# Side-chain swaps in a nanobody against a reverse transcriptase-like protein

The target is a reverse transcriptase-like protein from Betaproteobacteria.

Target sequence: MQATIPPTRCCEAWVDGTALPNPGRMSIGLVLLAPDGTRQEISRRLGRSGCNNEAEACAIAAALAVAEAAGWRRILIRSDSRFAVDCLNGRDDTATPHLARLLADIRRTMADFESAGVIWLPRHRNHDADRLARAAQGLPPKTDARRK

Starting nanobody, numbered sequentially along the chain: QVQLVESGGGSVQAGGSLRLSCAASGSISSIKIMGWFRQAPGKEREGVAALNAEINVIYYANSVKGRFTVSLDNAKNTVYLQMNSLKPEDTALYYCAASVRPFVSLSRPEYYDYWGQGTQVTVSA

Computed backbone of the complex, before any changes:
Amino acid sequence: MQATIPPTRCCEAWVDGTALPNPGRMSIGLVLLAPDGTRQEISRRLGRSGCNNEAEACAIAAALAVAEAAGWRRILIRSDSRFAVDCLNGRDDTATPHLARLLADIRRTMADFESAGVIWLPRHRNHDADRLARAAQGLPPKTDARRK
Amino acid sequence: QVQLVESGGGSVQAGGSLRLSCAASGSISSIKIMGWFRQAPGKEREGVAALNAEINVIYYANSVKGRFTVSLDNAKNTVYLQMNSLKPEDTALYYCAASVRPFVSLSRPEYYDYWGQGTQVTVSA
């Protein structure tokens, strides 16, 4: 029988960012699952304006910030933004200077983790994060015609 | 043009407490993060604690968790660092810092745009 080392903690996050109107006021919605199964929801207006792509990147950055503050060294983030996911995985870029700077800061923050990843998921599988982002602006959940 | 002024440093015996203050003035509406860093003689500057006011998240270095607490007085634009159970290893020049960048890491001092002059904390054995 050997003494066990505690398993490496891994956080999972589902994120969404929106600007309403676009461009306009940005808000984010996050669902985080701690490695022990504890669920946390965040619904927040960012107090500044931008475009949808910036709001989506901010949602990813916020998930990293929460995980870092919680001391979680491993995180997997799911986003329905092909733009943000492709940029952060080296498959795309942007010529917009402030957005490129934000994405570069996100990549540097990810490098400080033991393991940090961002993967894409379809919008219809990201409803909780979308609801949270819209709720931050006082809006009801969107109706998804494909999910009747 | 942000100015940061630290105060509250001093000397204390191990196990004691000190409260540092950082008053911010100038173009403070642009600040997204306020943090505390420290530098001991012969060592690199290290992050101690930070507050991301945009999403209401507080970061602590592992070495100070449970002993140090950050708080904010919005009316005075002042961030506090309450330091309890002080150890000789906490002896350092403590700096207040601020960033206009959203979502920057405590481990990256290069992300912080404004710095105070520092206040000395000395903890004797």

All structures and outcomes here are computed predictions, not experimental measurements.

## 1. K32G

With K32G in CDR1, predicted affinity is higher. Both lysine and glycine only graze target Arg48, but CDR2 gains hydrogen bonds: from the backbones of binder Ala53 and Glu54 to target Arg44, and from Glu54 to the target's Gly47 backbone. Removing a positive charge near Arg48 may let CDR2 settle closer. This variant becomes the parent, the design on which further swaps are made.

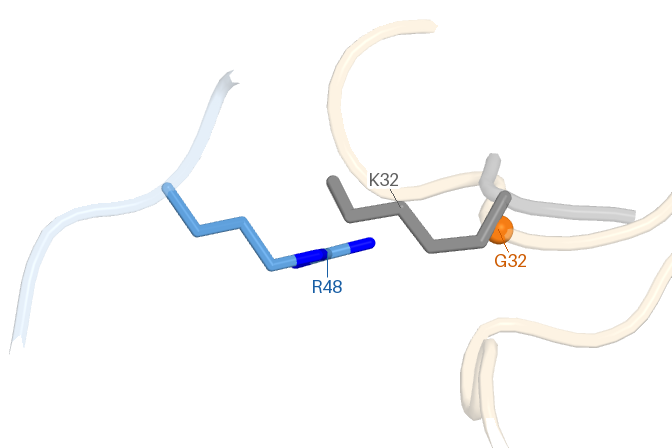
K32G beside target Arg48, with the old side chain gray, the new one orange and target residues blue. Each close-up shows one of several predicted models, with close polar atoms joined by dashes; the text goes by what most predictions agree on, which may be fewer bonds.

## 2. N56T

N56T in CDR2 leaves predicted affinity essentially unchanged. Asparagine and threonine both just brush Arg44 on a target strand, so there seems little to gain or lose. The parent stays.

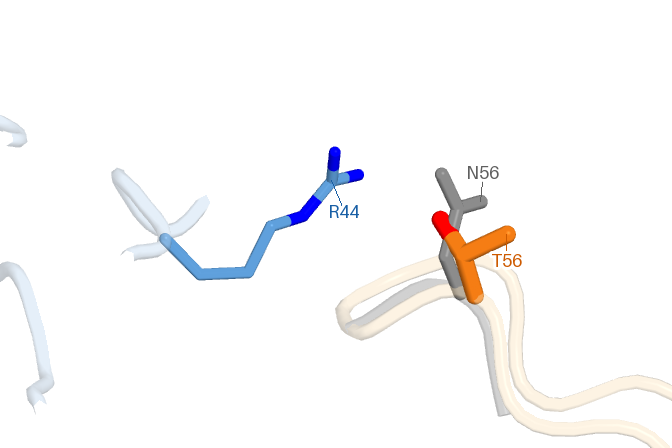
N56T near target Arg44.

## 3. I58L

The I58L variant, also in CDR2, scores level with the parent and is not kept. Either isomer has only marginal contact with target Ala69. Neighbouring binder Tyr59 stops packing against that alanine, at no evident cost.

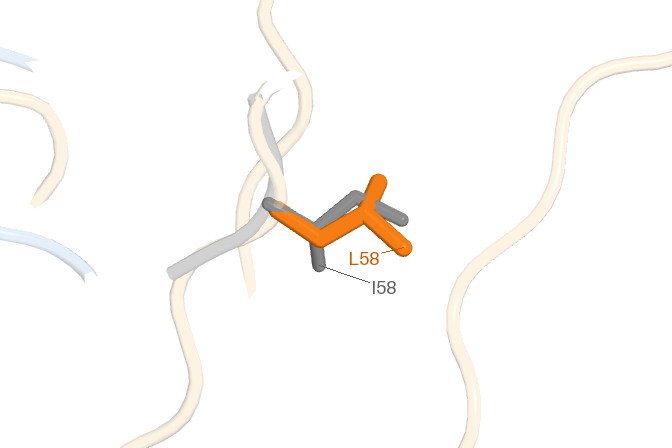
I58L, with no target residue close enough to be drawn.

## 4. S105N

The modelled interaction gets weaker with S105N in CDR3. Serine hydrogen-bonds to target Glu68; asparagine keeps that bond, packs against Glu68 and adds a bond to target Asp112. These extra contacts do not explain the loss, though desolvating a larger polar group could be costly. Serine is retained.

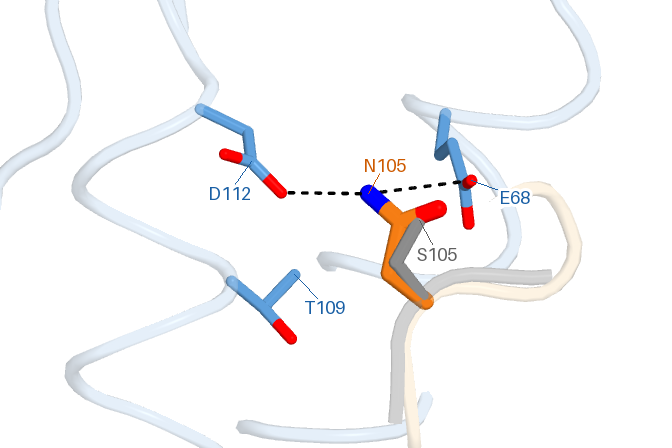
S105N among target Glu68, Thr109 and Asp112.

## 5. S30Q

S30Q in CDR1 makes no real difference to predicted affinity. Serine scarcely reaches target Arg48, whereas the glutamine variant forms a backbone hydrogen bond to it. A bond at this edge may do little more than replace one to water, and the swap is dropped.

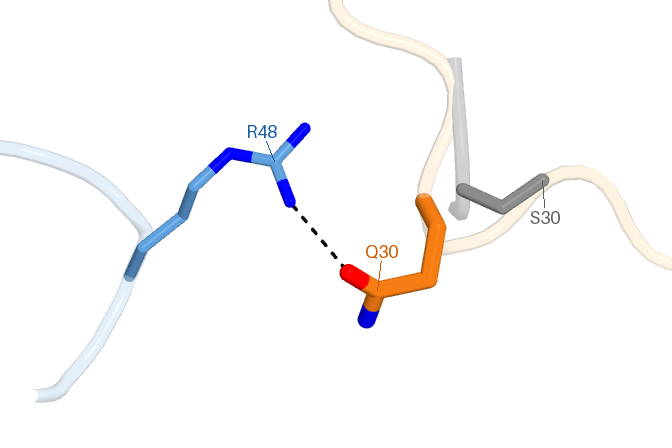
S30Q beside target Arg48.

## 6. Y59M+S107T

The Y59M+S107T pair is far inferior by the score and is discarded. In CDR2, methionine packs against target Glu68 and Ala69, as tyrosine did. In CDR3, threonine loses both of serine's hydrogen bonds to Glu68, and binder Leu106 loses its backbone bond there too. Binder Phe103 trades contact with target Cys58 for Asp105. Losing the aromatic ring or disturbing CDR3 could each be responsible.

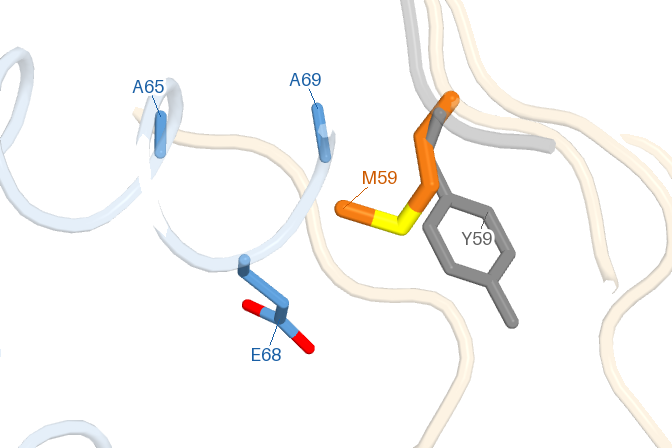
Y59M against target Ala65, Glu68 and Ala69.

## 7. R101E

Predicted affinity is much lower with R101E in CDR3. The binder's arginine forms a salt bridge with target Asp105, despite lying near target Arg108. With glutamate, no reliable binding pose emerges, plausibly because an attraction to Asp105 turns into repulsion. The parent stands.

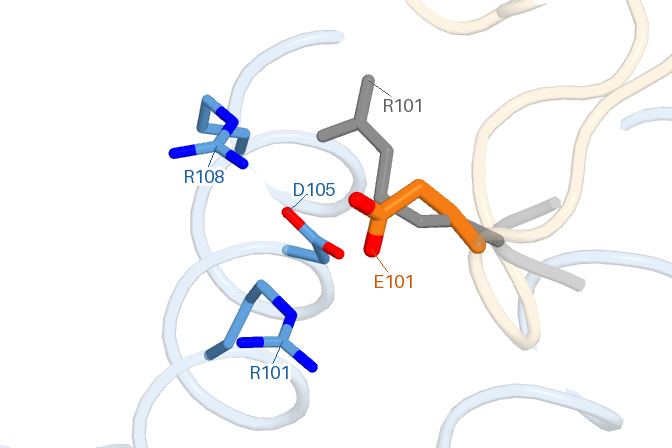
R101E facing target Arg101, Asp105 and Arg108.

## 8. S107Y

With S107Y in CDR3, the modelled interaction is about as strong as before. Tyrosine gives up serine's two hydrogen bonds to target Glu68 and packs against it instead. Those bonds appear replaceable, which hints that their loss alone does not account for variant 6. The swap is not adopted.

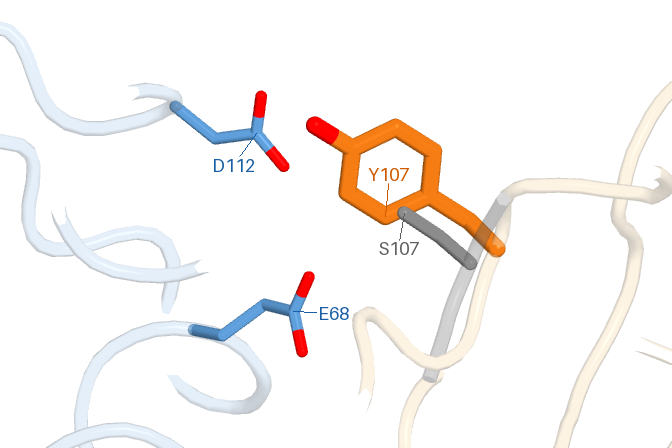
S107Y near target Glu68 and Asp112.

## 9. R101I

R101I makes the modelled interaction far weaker and is set aside. The salt bridge to target Asp105 is gone, and again the binder cannot be placed with confidence. Since isoleucine is neutral, losing arginine seems damaging even without introducing repulsion.

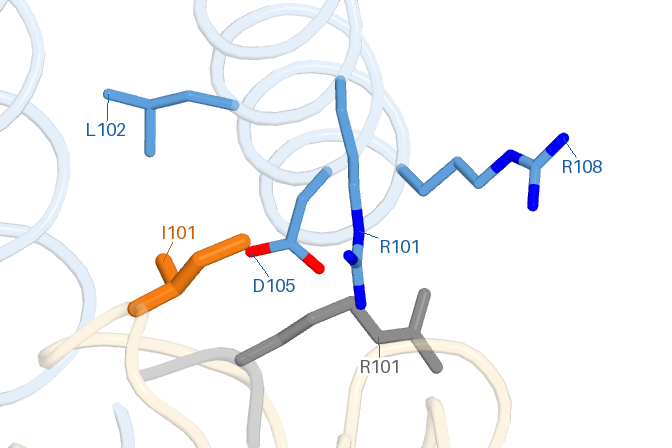
R101I near target Arg101, Leu102, Asp105 and Arg108.

## 10. S105P

S105P is superior by the score and becomes the parent. Proline abandons serine's hydrogen bond to target Glu68 and packs against Arg108, Thr109 and Asp112 on the adjacent helix. Binder Phe103 gains a backbone hydrogen bond to Thr109, while binder Arg101 and Leu106 add packing against target Asp105 and Glu68, respectively. Given the asparagine result, a compact ring that stiffens CDR3 probably suits this spot better than extra polar groups.

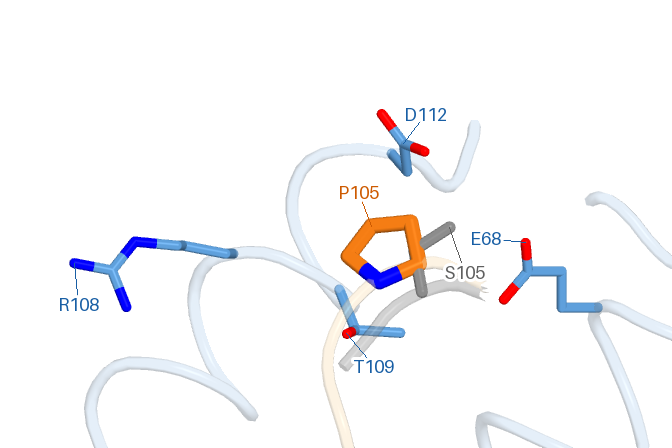
S105P among target Glu68, Arg108, Thr109 and Asp112.

## 11. A53L+L106F

Predicted affinity is higher with A53L+L106F, and both swaps are carried forward. In CDR2, Leu53 loses alanine's backbone bond to target Arg44. In CDR3, Phe106 packs against target Glu68 as leucine did, but without its backbone bond.

Elsewhere, binder Asn56 now packs against target Arg44 and Tyr59 against Ala65, and binder Val100 makes a backbone hydrogen bond to Arg48. Some packing is lost, including binder Pro105 against Thr109. The benefit may come from this broader resettling, and neither swap can be credited alone.

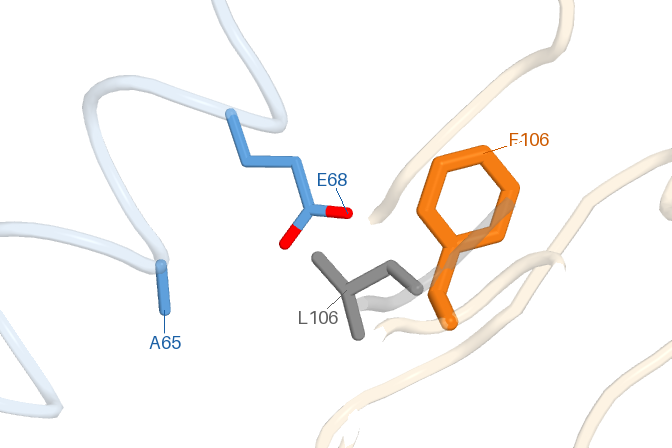
L106F beside target Ala65 and Glu68.

## 12. F106D

The F106D variant is inferior by the score, so phenylalanine stays. Aspartate replaces packing against target Glu68 with a negative charge close to it. Binder Tyr59 also loses its packing against Ala65 and Glu68, and Asn56 against Arg44. Repulsion probably unsettles this part of the interface.

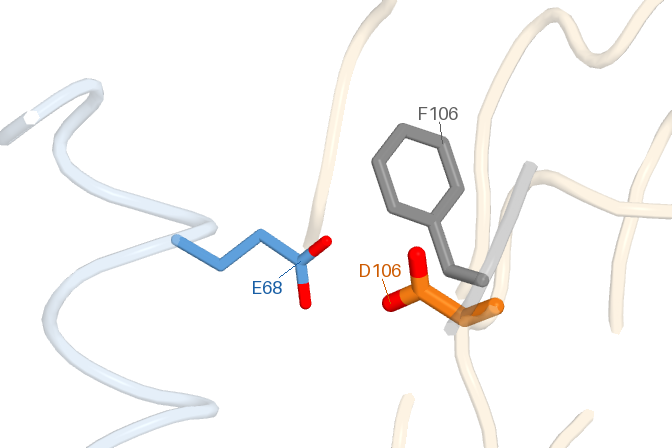
F106D beside target Glu68.

## 13. R101N

With R101N, predicted affinity is lower. Asparagine hardly reaches target Asp105, where arginine made its salt bridge, and binder Phe103 loses contact with target Leu102. Polarity without length or charge appears insufficient, and the parent is kept.

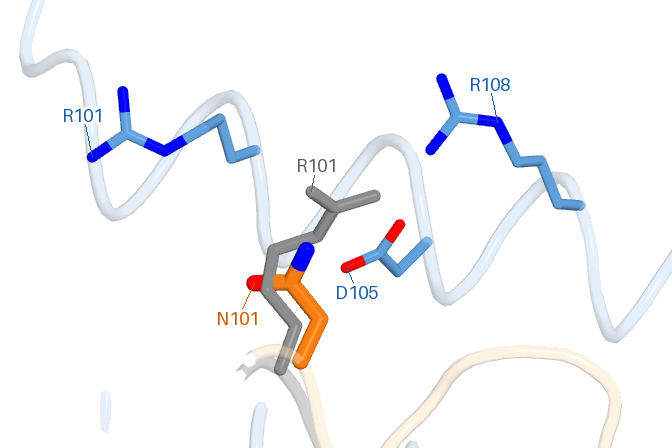
R101N facing target Arg101, Asp105 and Arg108.

## 14. R101F

R101F weakens the modelled interaction and is not taken forward. The ring packs against the target's own Arg101, but the bridge to Asp105 disappears, as does binder Tyr111's hydrogen bond to target Arg108. All four replacements at this position remove the positive charge and fare worse, which points to the salt bridge as the important feature.

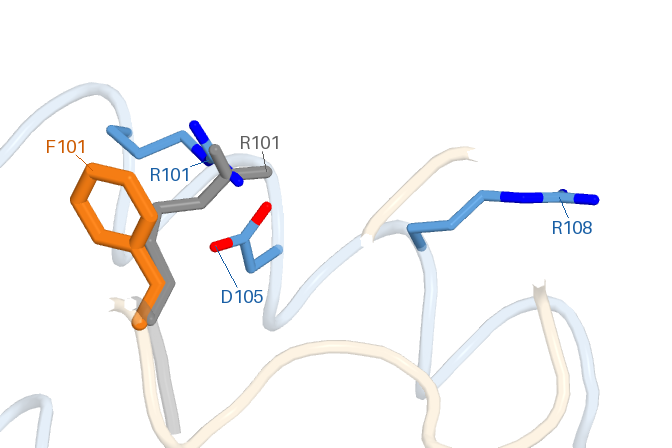
R101F near target Arg101, Asp105 and Arg108.

## 15. I55N

Predicted affinity is far lower with I55N in CDR2. Isoleucine packs between target Arg44 on the strand and Ala62 on the helix; with asparagine, the model finds no convincing pose. An amide is probably a poor substitute for a hydrophobic anchor here. Isoleucine remains.

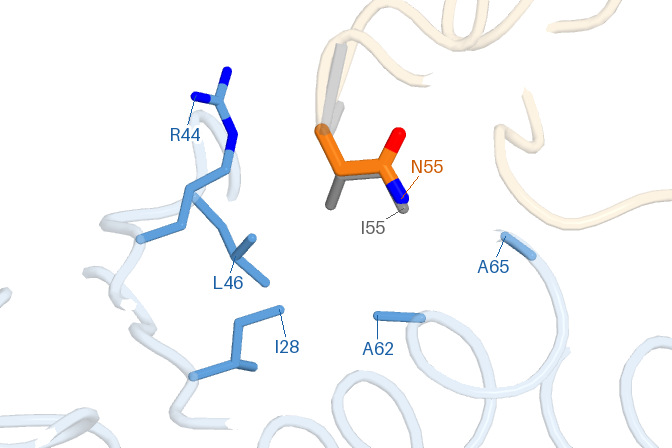
I55N laid onto the parent's pose, among target Ile28, Arg44, Leu46, Ala62 and Ala65.

## 16. V57M

The modelled interaction gets much weaker with V57M in CDR2, and the swap is dropped. Valine sits lightly by target Ala65, Val66 and Ala69, whereas methionine packs against Ile42 and Arg44 in a shifted pose. Binder Glu54 loses its hydrogen bonds to target Arg44 and Gly47 and ends up near the target's like-charged Glu54. The longer side chain seemingly cannot fit without displacing the binder.

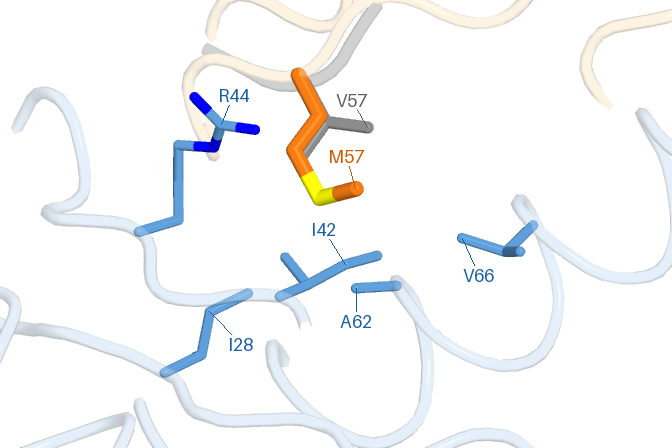
V57M with the parent laid onto the new pose, near target Ile28, Ile42, Arg44, Ala62 and Val66.

## 17. F106R

F106R scores about the same as the parent, which is retained. Arginine preserves the packing against target Glu68 and adds a salt bridge to it. However, binder Tyr111 loses its contacts with target Arg108, and the two chains' Arg101 residues come close, perhaps cancelling the gain.

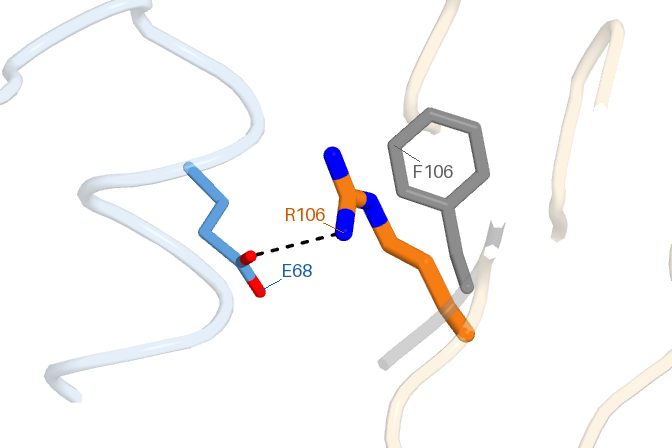
F106R beside target Glu68.

## What the target wants

The best design is variant 11, carrying K32G+A53L+S105P+L106F. It is far superior to the start by the score, and its interface is confidently predicted.

Final sequence: QVQLVESGGGSVQAGGSLRLSCAASGSISSIGIMGWFRQAPGKEREGVAALNLEINVIYYANSVKGRFTVSLDNAKNTVYLQMNSLKPEDTALYYCAASVRPFVPFSRPEYYDYWGQGTQVTVSA

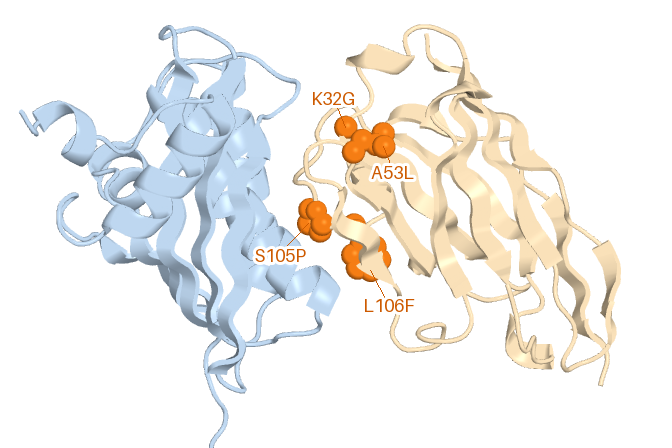
The final complex, with the target pale blue, the binder pale orange and side chains that differ from the start as orange spheres.

The predictions favor hydrophobic packing along the target's Cys58–Ala69 helix, flanked by complementary charges. In CDR2, this means a nonpolar Ile55 between target Arg44 and Ala62, a small residue at 57, and Glu54 paired with target Arg48. Binder Tyr59 covers Ala65, Glu68 and Ala69, though it was never changed alone. In CDR1, glycine is preferred to lysine at 32.

In CDR3, the clearest preference is for Arg101 opposite target Asp105, along with proline at 105 and a large side chain, phenylalanine or arginine, at 106. Binder Phe103 packs against both helices, and binder Arg108 and Tyr111 engage target Asp112 and Arg108, respectively, but these three are untested.

The predictions argue against removing the positive charge at binder position 101, or placing an amide at 55 or 105, a longer chain at 57 or an acid at 106. The swaps tried singly at 30, 56, 58 and 107 change little, and an extra hydrogen bond or salt bridge does not guarantee higher predicted affinity.